The target is a ParE toxin from an unclassified Butyrivibrio, the toxic partner in the type II toxin-antitoxin system parDE. The site is a mostly helical surface running from about E13's helix onward, mixing charged and nonpolar side chains.

Target sequence: MNVFEVKATTQAEEQIREIAYHISVTLQAPDAAAAMLDDLDEAFETISKNPERQFLVEEEPWHSEGVRKIKVKNYLVYFWIDIEHAAVQVTGVCYAKRDQKKFLSKMDLH

Starting nanobody: QVQLQESGGGLVQAGGSLRLSCAASGISFKYFDGAWYRQTPGKQRERIAIIDKDGNTNYVDSVKGRFTISRDDAKNTMYLQMNSLIPEDTAVYYCNLEYDGRRLFVEFWGRGTQVTVSS

Predicted structure:
């Protein structure tokens, strides 16, 4: 079984922390913030095992760059597959109903 | 943004005691493992005490028996009781919280508090 190491860009790591903060403080739901981290951990497990099953992002240039997405409950996780290092690089984490074109336009790939 | 704020640092004579506190805002301690780190100028930050979310603790040899980490999840606060202080304990002390999942790792850091132990 090929298992890919899951890495995240600095930007994606900050987005995860910001989402946890928003749920915990703004929505006053710290239990839900913990559940969100568990949901993301499961999504990372899925892309570690089956990253090529996830659809490519349709918008250019991300489609040509090989950026893929996985939806987990209310969130989208964007990533690409680093074959050379047997890794997946997570580049973005956001709420799924957010304007995705705007989000992608600001996304760091590295 | 999640904020961890250390307090209780300061100047103390060798043989004395200090109690550091770490208060969190923006996240609940009970879902995370906690730790204290310290750093002296020119050296790497060292983890010296850990307390997991079940309350299990572990320490590096240099502080074992002198320092005690504890948590009060209801007050969203973690503590480090430091006894029998020696000049070698002089450092900036940082609190740390981490989520260490199967594939996801998330951590939060405090800004640090200075502890100075005079001989």
């Amino acid at each position: 079984m090929n298992v890919f190491e899951v890495k995240a860009t600095t930007q994606a790591e900050e987005q995860i922390r910001e989402i946890a903060y928003h749920i915990s403080v703004t929505l006053q739901a710290p239990d839900a913030a913990a559940a969100m981290l568990d949901d993301l951990d499961e999504a990372f497990e899925t892309i570690s095992k089956n990253p090529e099953r996830q659809f490519l992002v349709e918008e250019e240039p991300w489609h040509s760059e090989g950026v893929r997405k996985i939806k987990v409950k209310n969130y989208l996780v964007y990533f690409w597959i680093d074959i050379e290092h047997a890794a997946v690089q997570v580049t973005g984490v956001c709420y799924a109903k957010r304007d995705q074109k705007k989000f992608l336009s600001k996304m760091d790939l590295h | 943004q999640v904020q961890l704020q250390e307090s209780g640092g300061g100047l103390v004579q060798a043989g004395g005691s200090l109690r550091l506190s770490c208060a969190a805002s923006g996240i609940s301690f009970k879902y995370f493992d906690g730790a204290w780190y310290r750093q002296t100028p020119g050296k790497q930050r060292e983890r010296i005490a850990i307390i997991d979310k079940d309350g299990n603790t572990n320490y590096v040899d240099s502080v074992k028996g002198r320092f005690t980490i504890s948590r009060d999840d209801a007050k969203n606060t973690m503590y480090l009781q430091m006894n029998s202080l020696i000049p070698e304990d002089t450092a900036v002390y940082y609190c740390n919280l981490e989520y260490d999942g199967r594939r996801l790792f998330v951590e939060f850091w405090g800004r640090g508090t200075q502890v100075t132990v005079s001989s």

Numbering runs sequentially along each chain and follows no antibody scheme. All structures and binding changes here come from a computational model, and none is measured.

At the start, the nanobody's CDR3 lies along the target from R17 to S48, passing L37, D38, D41, F44 and E45. CDR1 meets target A20, P30, D31, A34 and L37, and framework residue V2 rests on target Y21. Each round modifies the working design, the best one so far.

## Round 1: S28R/Y99V/F108Y

The S28R/Y99V/F108Y variant's predicted affinity is much lower than that of the starting design, which stays. In that design, binder Y99 lies against target L37 and D41 and hydrogen-bonds to D38, binder F108 rests on target R17, and binder S28 is peripheral. Valine lacks tyrosine's reach and hydroxyl, a plausible cost, but the variant has no reliable pose in which to check this.

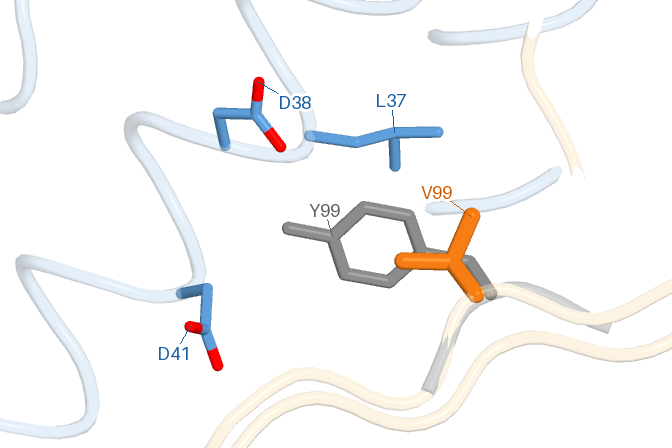
Y99V beside target L37, D38 and D41, with the old side chain gray, the new one orange and target residues blue. Here and below, any dashes link polar atoms that lie close in one sampled model; the discussion ignores those that don't recur across predictions.

## Round 2: F32I/R103T/L104I

For predicted binding, F32I/R103T/L104I is strongly detrimental and is dropped. Binder F32 and L104 normally cover target L37, with L104 also reaching F44, while binder R103 forms a salt bridge with target E45. All the replacements branch close to the backbone and may fit poorly, though the model cannot place this variant with confidence.

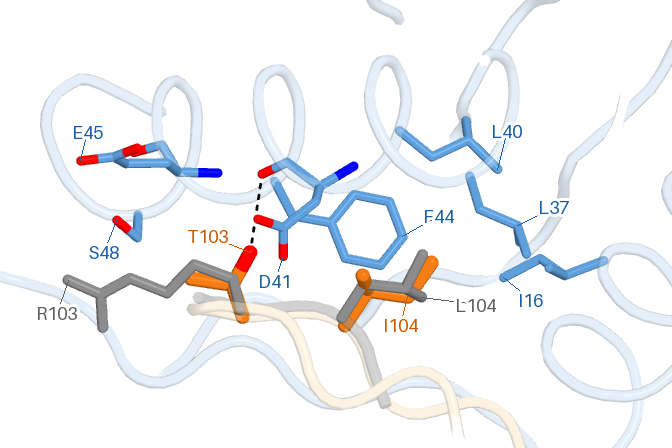
R103T/L104I with target L37, D41, F44 and E45.

## Round 3: R102P

With R102P in place, the target is predicted to be engaged less well, so arginine stays. The backbone of binder R102 hydrogen-bonds to target D41, whereas proline only grazes it. Proline has no amide hydrogen to offer a carboxylate, which probably contributes to the loss.

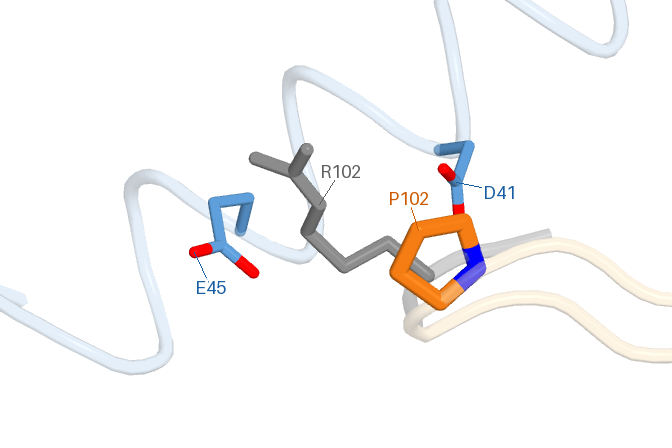
R102P near target D41 and E45.

## Round 4: D100K/V106I/E107Q

Relative to the working design, D100K/V106I/E107Q is predicted to bind far better, and it becomes the new working design. Binder V106 touches target R17, but the larger isoleucine also reaches E13 and I16. Binder Q107 makes a backbone hydrogen bond to R17, which glutamate only brushes, and binder F108 now extends to target A20.

Binder position 100 has no lasting contact either way, although removing acidic side chains may suit a surface with so many of its own. The substitutions arrive together, so none can take the credit alone.

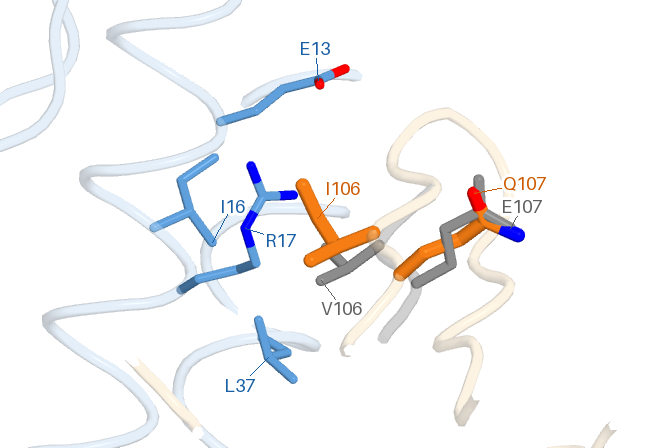
V106I/E107Q with target E13, I16, R17 and L37.

## Round 5: S28A/F29I/F32Y

The expectation is that S28A/F29I/F32Y leaves binding about unchanged, and it is not adopted. Binder Y32 sits on target L37 as phenylalanine does, position 28 still skims target P30, and position 29 stays clear of the target. An aromatic ring at 32 seems to serve with or without a hydroxyl, though opposing effects could cancel here.

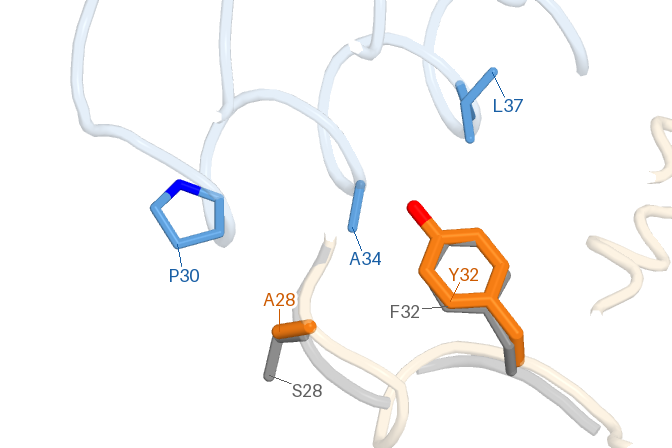
F32Y/S28A with target P30, A34 and L37.

## Round 6: R103Y/L104I/Q107E

In the model, R103Y/L104I/Q107E strongly disfavors complex formation and is set aside. Binder Y103 keeps the backbone bond to target D41 and adds contact with V6, but cannot form a salt bridge with E45, which binder R102 takes up. Binder I104 shifts from target L37 to L40, binder F32 also leaves L37, and binder E107 loses hold of target R17. New contacts elsewhere apparently fail to offset these losses.

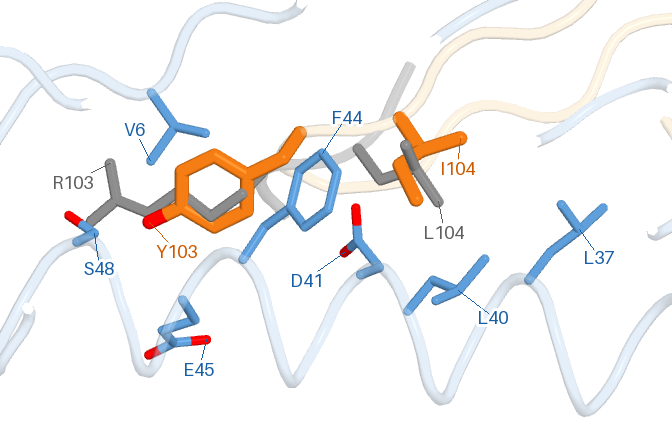
R103Y/L104I with target V6, L37, L40, D41, F44 and E45.

## Round 7: R102P

On the current background, the R102P variant's computed affinity is lower than the working design's, and it is not kept. As in round 3, the backbone bond to target D41 disappears. Binder G26 also loses its backbone bond to target S24, and added packing of binder Y99 on target D38 does not appear to compensate.

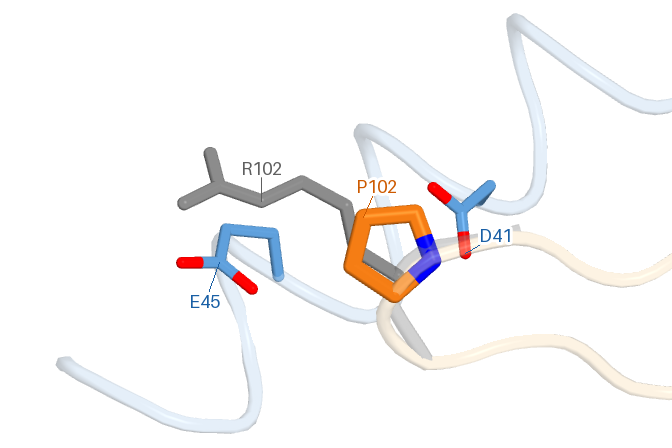
R102P beside target D41 and E45.

## Round 8: K30R/R103K/F108H

As far as modelled binding goes, K30R/R103K/F108H is very harmful, so the working design stands. Binder K103 still lies on target F44 and E45, but loses the salt bridge and no longer reaches S48. Binder H108 keeps target R17 but not A20, binder Q107 loses its bond to R17, and binder position 30 remains marginal. Positive charge alone may not replace arginine at 103, although the disruption around R17 could matter as much.

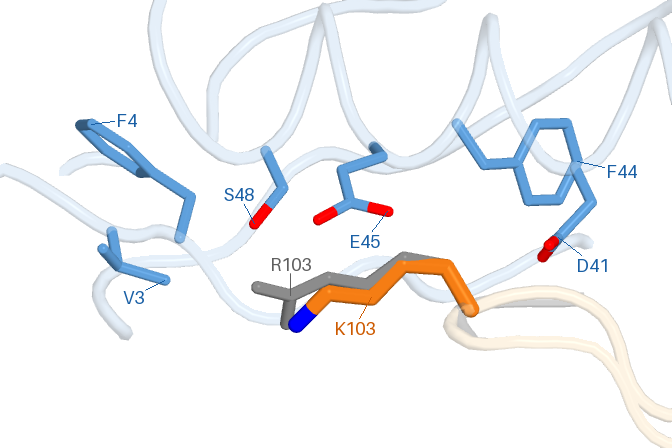
R103K with target D41, F44, E45 and S48.

## Round 9: S28D/R103T/Q107E

With S28D/R103T/Q107E, predicted engagement is much poorer, and the variant is discarded. Binder D28 brings a negative charge close to target D31. The short T103 touches target V6 and F44 but gives up E45 and S48, while binder E107 retains the backbone bond to target R17. Each substitution makes the binder more negative, a likely handicap against this acidic surface.

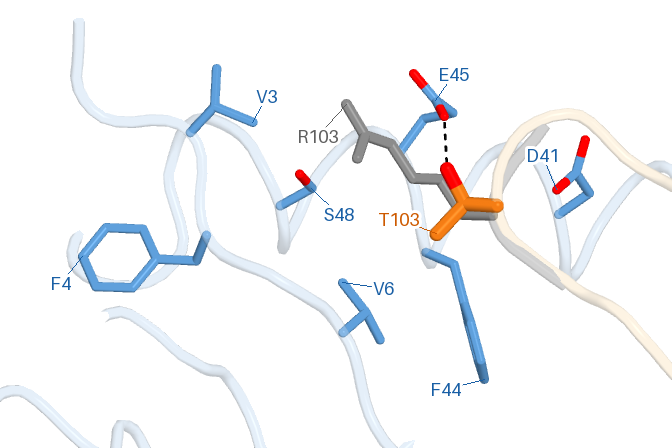
R103T with target V6, D41, F44, E45 and S48.

## Round 10: F32L/Y99F/R103H

Compared with the working design, F32L/Y99F/R103H is expected to bind worse and is not taken forward. Binder L32 falls short of target L37. Binder F99 packs well but lacks the hydroxyl for tyrosine's hydrogen bonds to target D38 and the nearby backbone. Binder H103 has a hydrogen bond to target E45 in place of the salt bridge. Any of these could contribute.

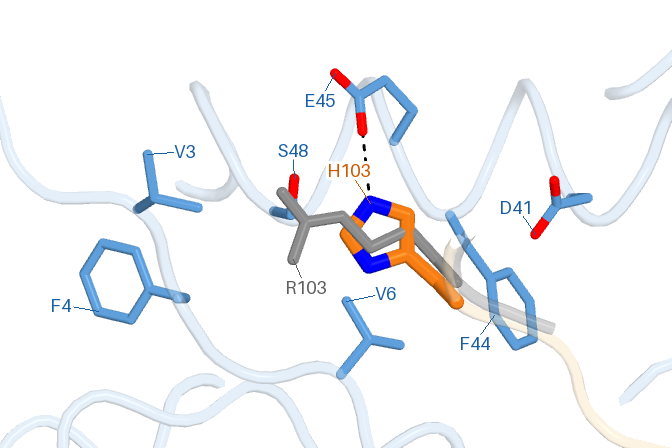
R103H with target D41, F44, E45 and S48.

## Round 11: D54E

The prediction is that D54E makes little difference to binding, and aspartate stays. This CDR2 position has no persistent target contact with either side chain. The substitution also preserves charge, so the target probably sees much the same binder.

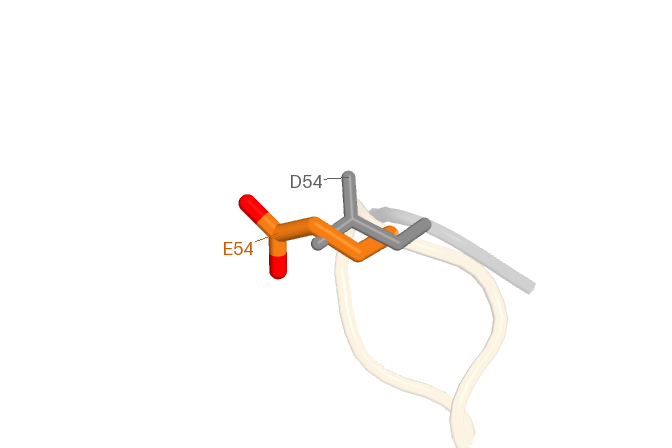
D54E, with no target residue close enough to draw.

## Round 12: F108S

F108S seems to work heavily against complex formation in the model and is dropped. Binder F108 lies on target R17 and A20, while serine scarcely reaches R17, and binder Y99 also loses its packing on target D41. This single substitution suggests that the position needs a broad side chain, such as a ring that can lie along an arginine.

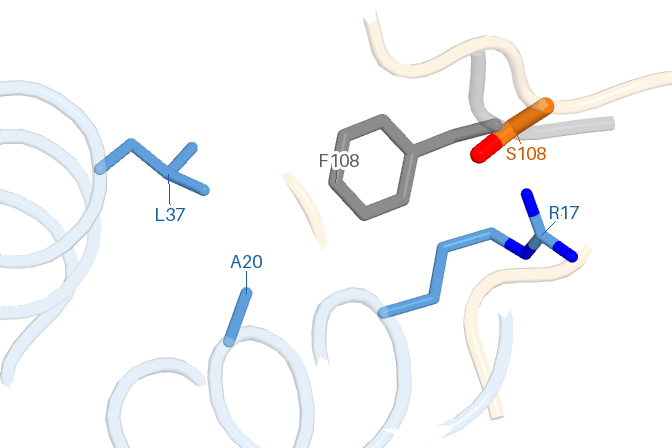
F108S with target R17, A20 and L37.

## Round 13: Y99K

The Y99K variant's predicted affinity falls below the working design's, so tyrosine remains. Binder K99 gains a salt bridge with target D38 and still touches L37, but loses tyrosine's packing on D41 and its hydrogen bonds to the target backbone. Binder I106 also slips off target E13. An exposed charge pair appears to be worth less here than a ring that both packs and hydrogen-bonds.

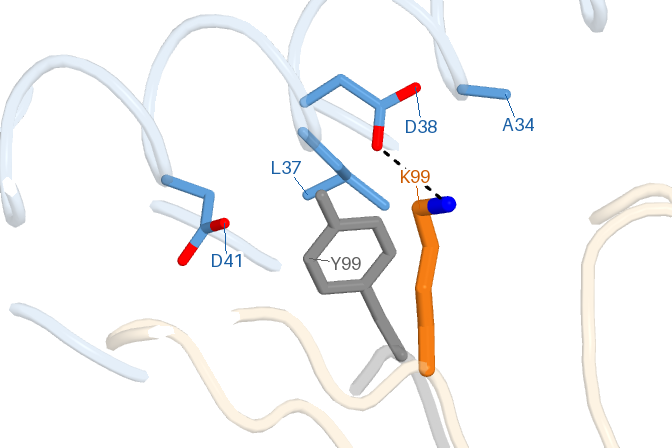
Y99K with target A34, L37, D38 and D41.

## Round 14: G26D/Y31S/I106E

For computed binding, G26D/Y31S/I106E is highly unfavorable and is not retained. Binder Y31 hydrogen-bonds to target D31 and covers A34, whereas serine barely reaches A34. Binder E106 pairs with target R17 but sits near the like-charged E13, and binder Q107 loses its bond to R17. Binder D26 adds contact with target V25. The lost ring and the repulsion plausibly outweigh the gains.

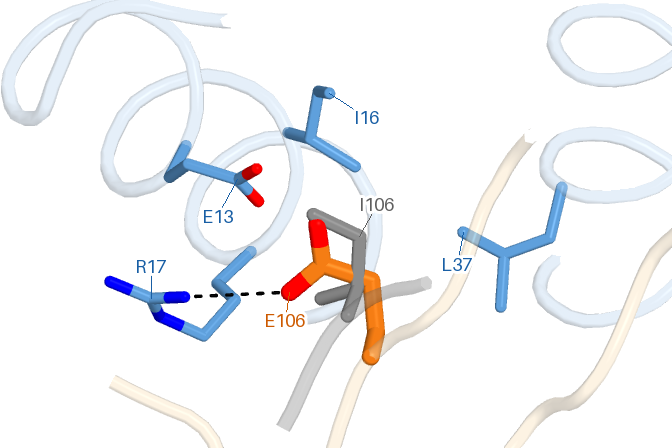
I106E with target E13, I16, R17 and L37.

## Round 15: G101S

With G101S in place, the target is engaged far less well in the prediction, and glycine stays. Binder G101 hardly meets target D41, while serine packs against it and adds a hydrogen bond. Those direct contacts do not explain the result. Binder Y99 loses its packing on D41, so perhaps the loop needs glycine's small size or backbone freedom to seat properly.

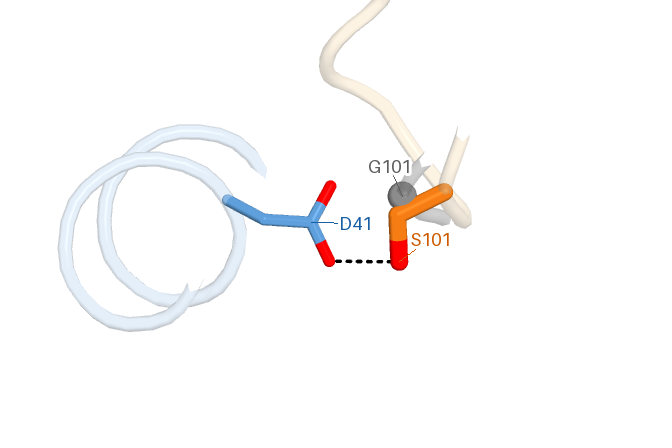
G101S beside target D41.

## Round 16: Y99H/R103E/Q107D

Relative to the working design, Y99H/R103E/Q107D is modelled to bind much worse and is set aside. Binder H99 keeps a hydrogen bond to target D38 but loses D41, and binder E103 puts an acid against target E45 where arginine forms a salt bridge. Binder D107 gains a salt bridge with target R17, though binder I106 loses contact with it. The charge reversal at 103 is a reasonable suspect, but is not isolated.

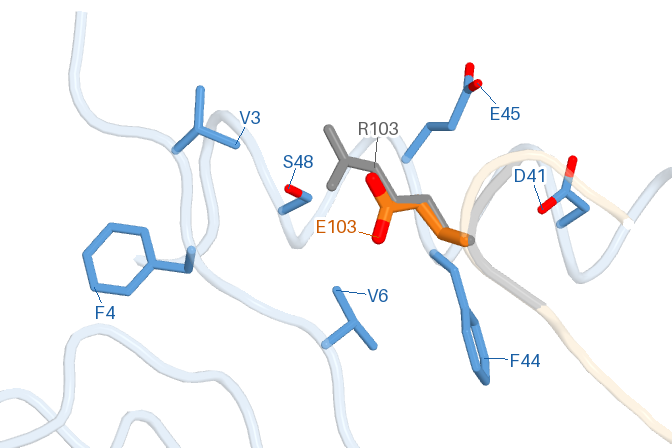
R103E with target D41, F44, E45 and S48.

## Round 17: F29I

The expectation is that F29I strengthens binding, and it joins the working design. Neither side chain has a steady target contact, and the binder actually loses G26's bond to target S24 and F108's contact with target A20. The contacts therefore do not account for the gain. An effect on CDR1 shape is possible, but it would depend on context, since F29I brings no net benefit alongside S28A/F32Y in round 5.

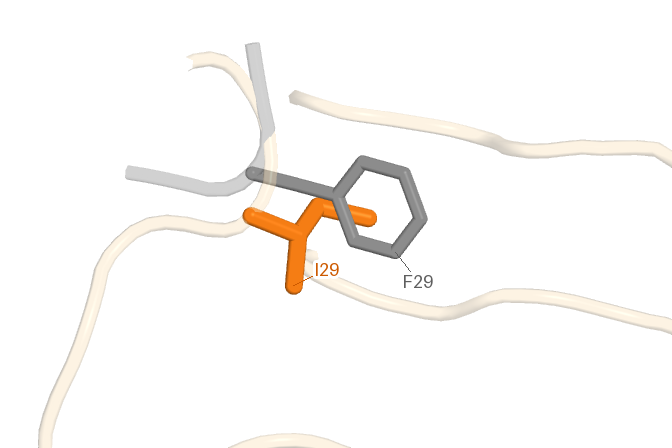
F29I, with no target residue near enough to be shown.

## Round 18: D52T/D54E/R102P

D52T/D54E/R102P appears to leave predicted complex formation about the same, so the working design is unchanged. Binder positions 52 and 54 remain away from the target. Binder P102 gives up the backbone bond to target D41 and the salt bridge that arginine makes with it in this background. The CDR2 substitutions or the presence of I29 may mask the cost seen earlier, but the contacts do not show how.

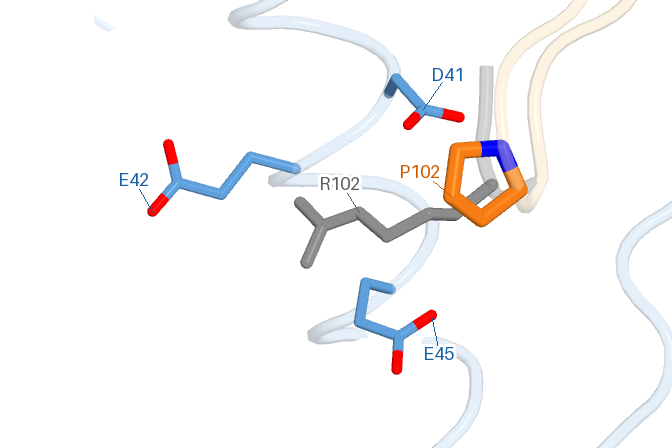
R102P with target D41, E42 and E45.

## Round 19: G101H/L104Y/F108Y

The G101H/L104Y/F108Y variant's predicted affinity is far below the working design's, and it is dropped. Binder G101 sits beside target D41, and binder L104 fits among target L37, D41 and F44. Rings at these positions may crowd the loop, as round 15 hints for 101. Without a dependable pose, that remains conjecture and the part played by F108Y is unknown.

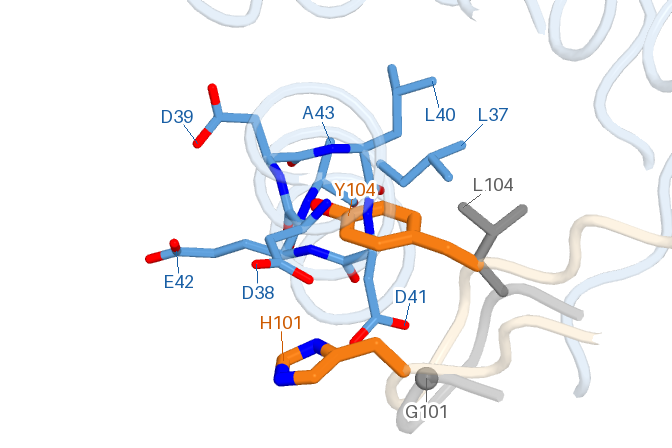
L104Y/G101H laid onto the earlier design's pose, with target L37 through A43.

## The resulting design

The best design overall carries F29I/D100K/V106I/E107Q. Its interface is modelled with confidence, and it is predicted to bind far better than the starting nanobody.

Final sequence: QVQLQESGGGLVQAGGSLRLSCAASGISIKYFDGAWYRQTPGKQRERIAIIDKDGNTNYVDSVKGRFTISRDDAKNTMYLQMNSLIPEDTAVYYCNLEYKGRRLFIQFWGRGTQVTVSS

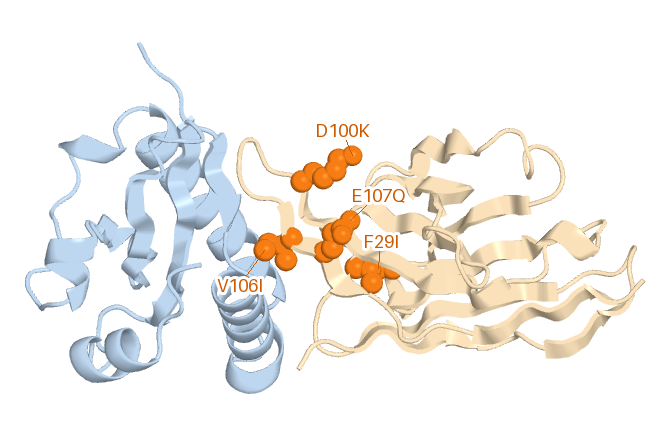
The whole final complex, with the target pale blue, the binder pale orange and side chains that differ from the start as orange spheres.

## What the target wants

The predictions favor a CDR3 whose backbone at 102 to 104 hydrogen-bonds to target D41, with glycine at binder 101. They favor tyrosine at binder 99 against target L37 and D38, leucine at 104 between target L37 and F44, and arginine at 103 reaching target E45 and S48. Every variant replacing R103 or L104 fares worse, though always with other substitutions present.

Around target R17, the predictions favor phenylalanine at binder 108, along with the combination of hydrophobic I106, neutral Q107 and the more distant K100. In CDR1, they favor tyrosine at 31 for target D31 and A34, an aromatic ring at 32 for target L37, and isoleucine at 29, for reasons the contacts leave open.

They argue against acidic side chains near target E13, D31 or E45, a small residue at binder 108, and added bulk at 101. Proline at 102 is at best neutral, in combination. A new salt bridge or hydrogen bond is no assurance of better predicted binding when it comes at the expense of packing along the loop.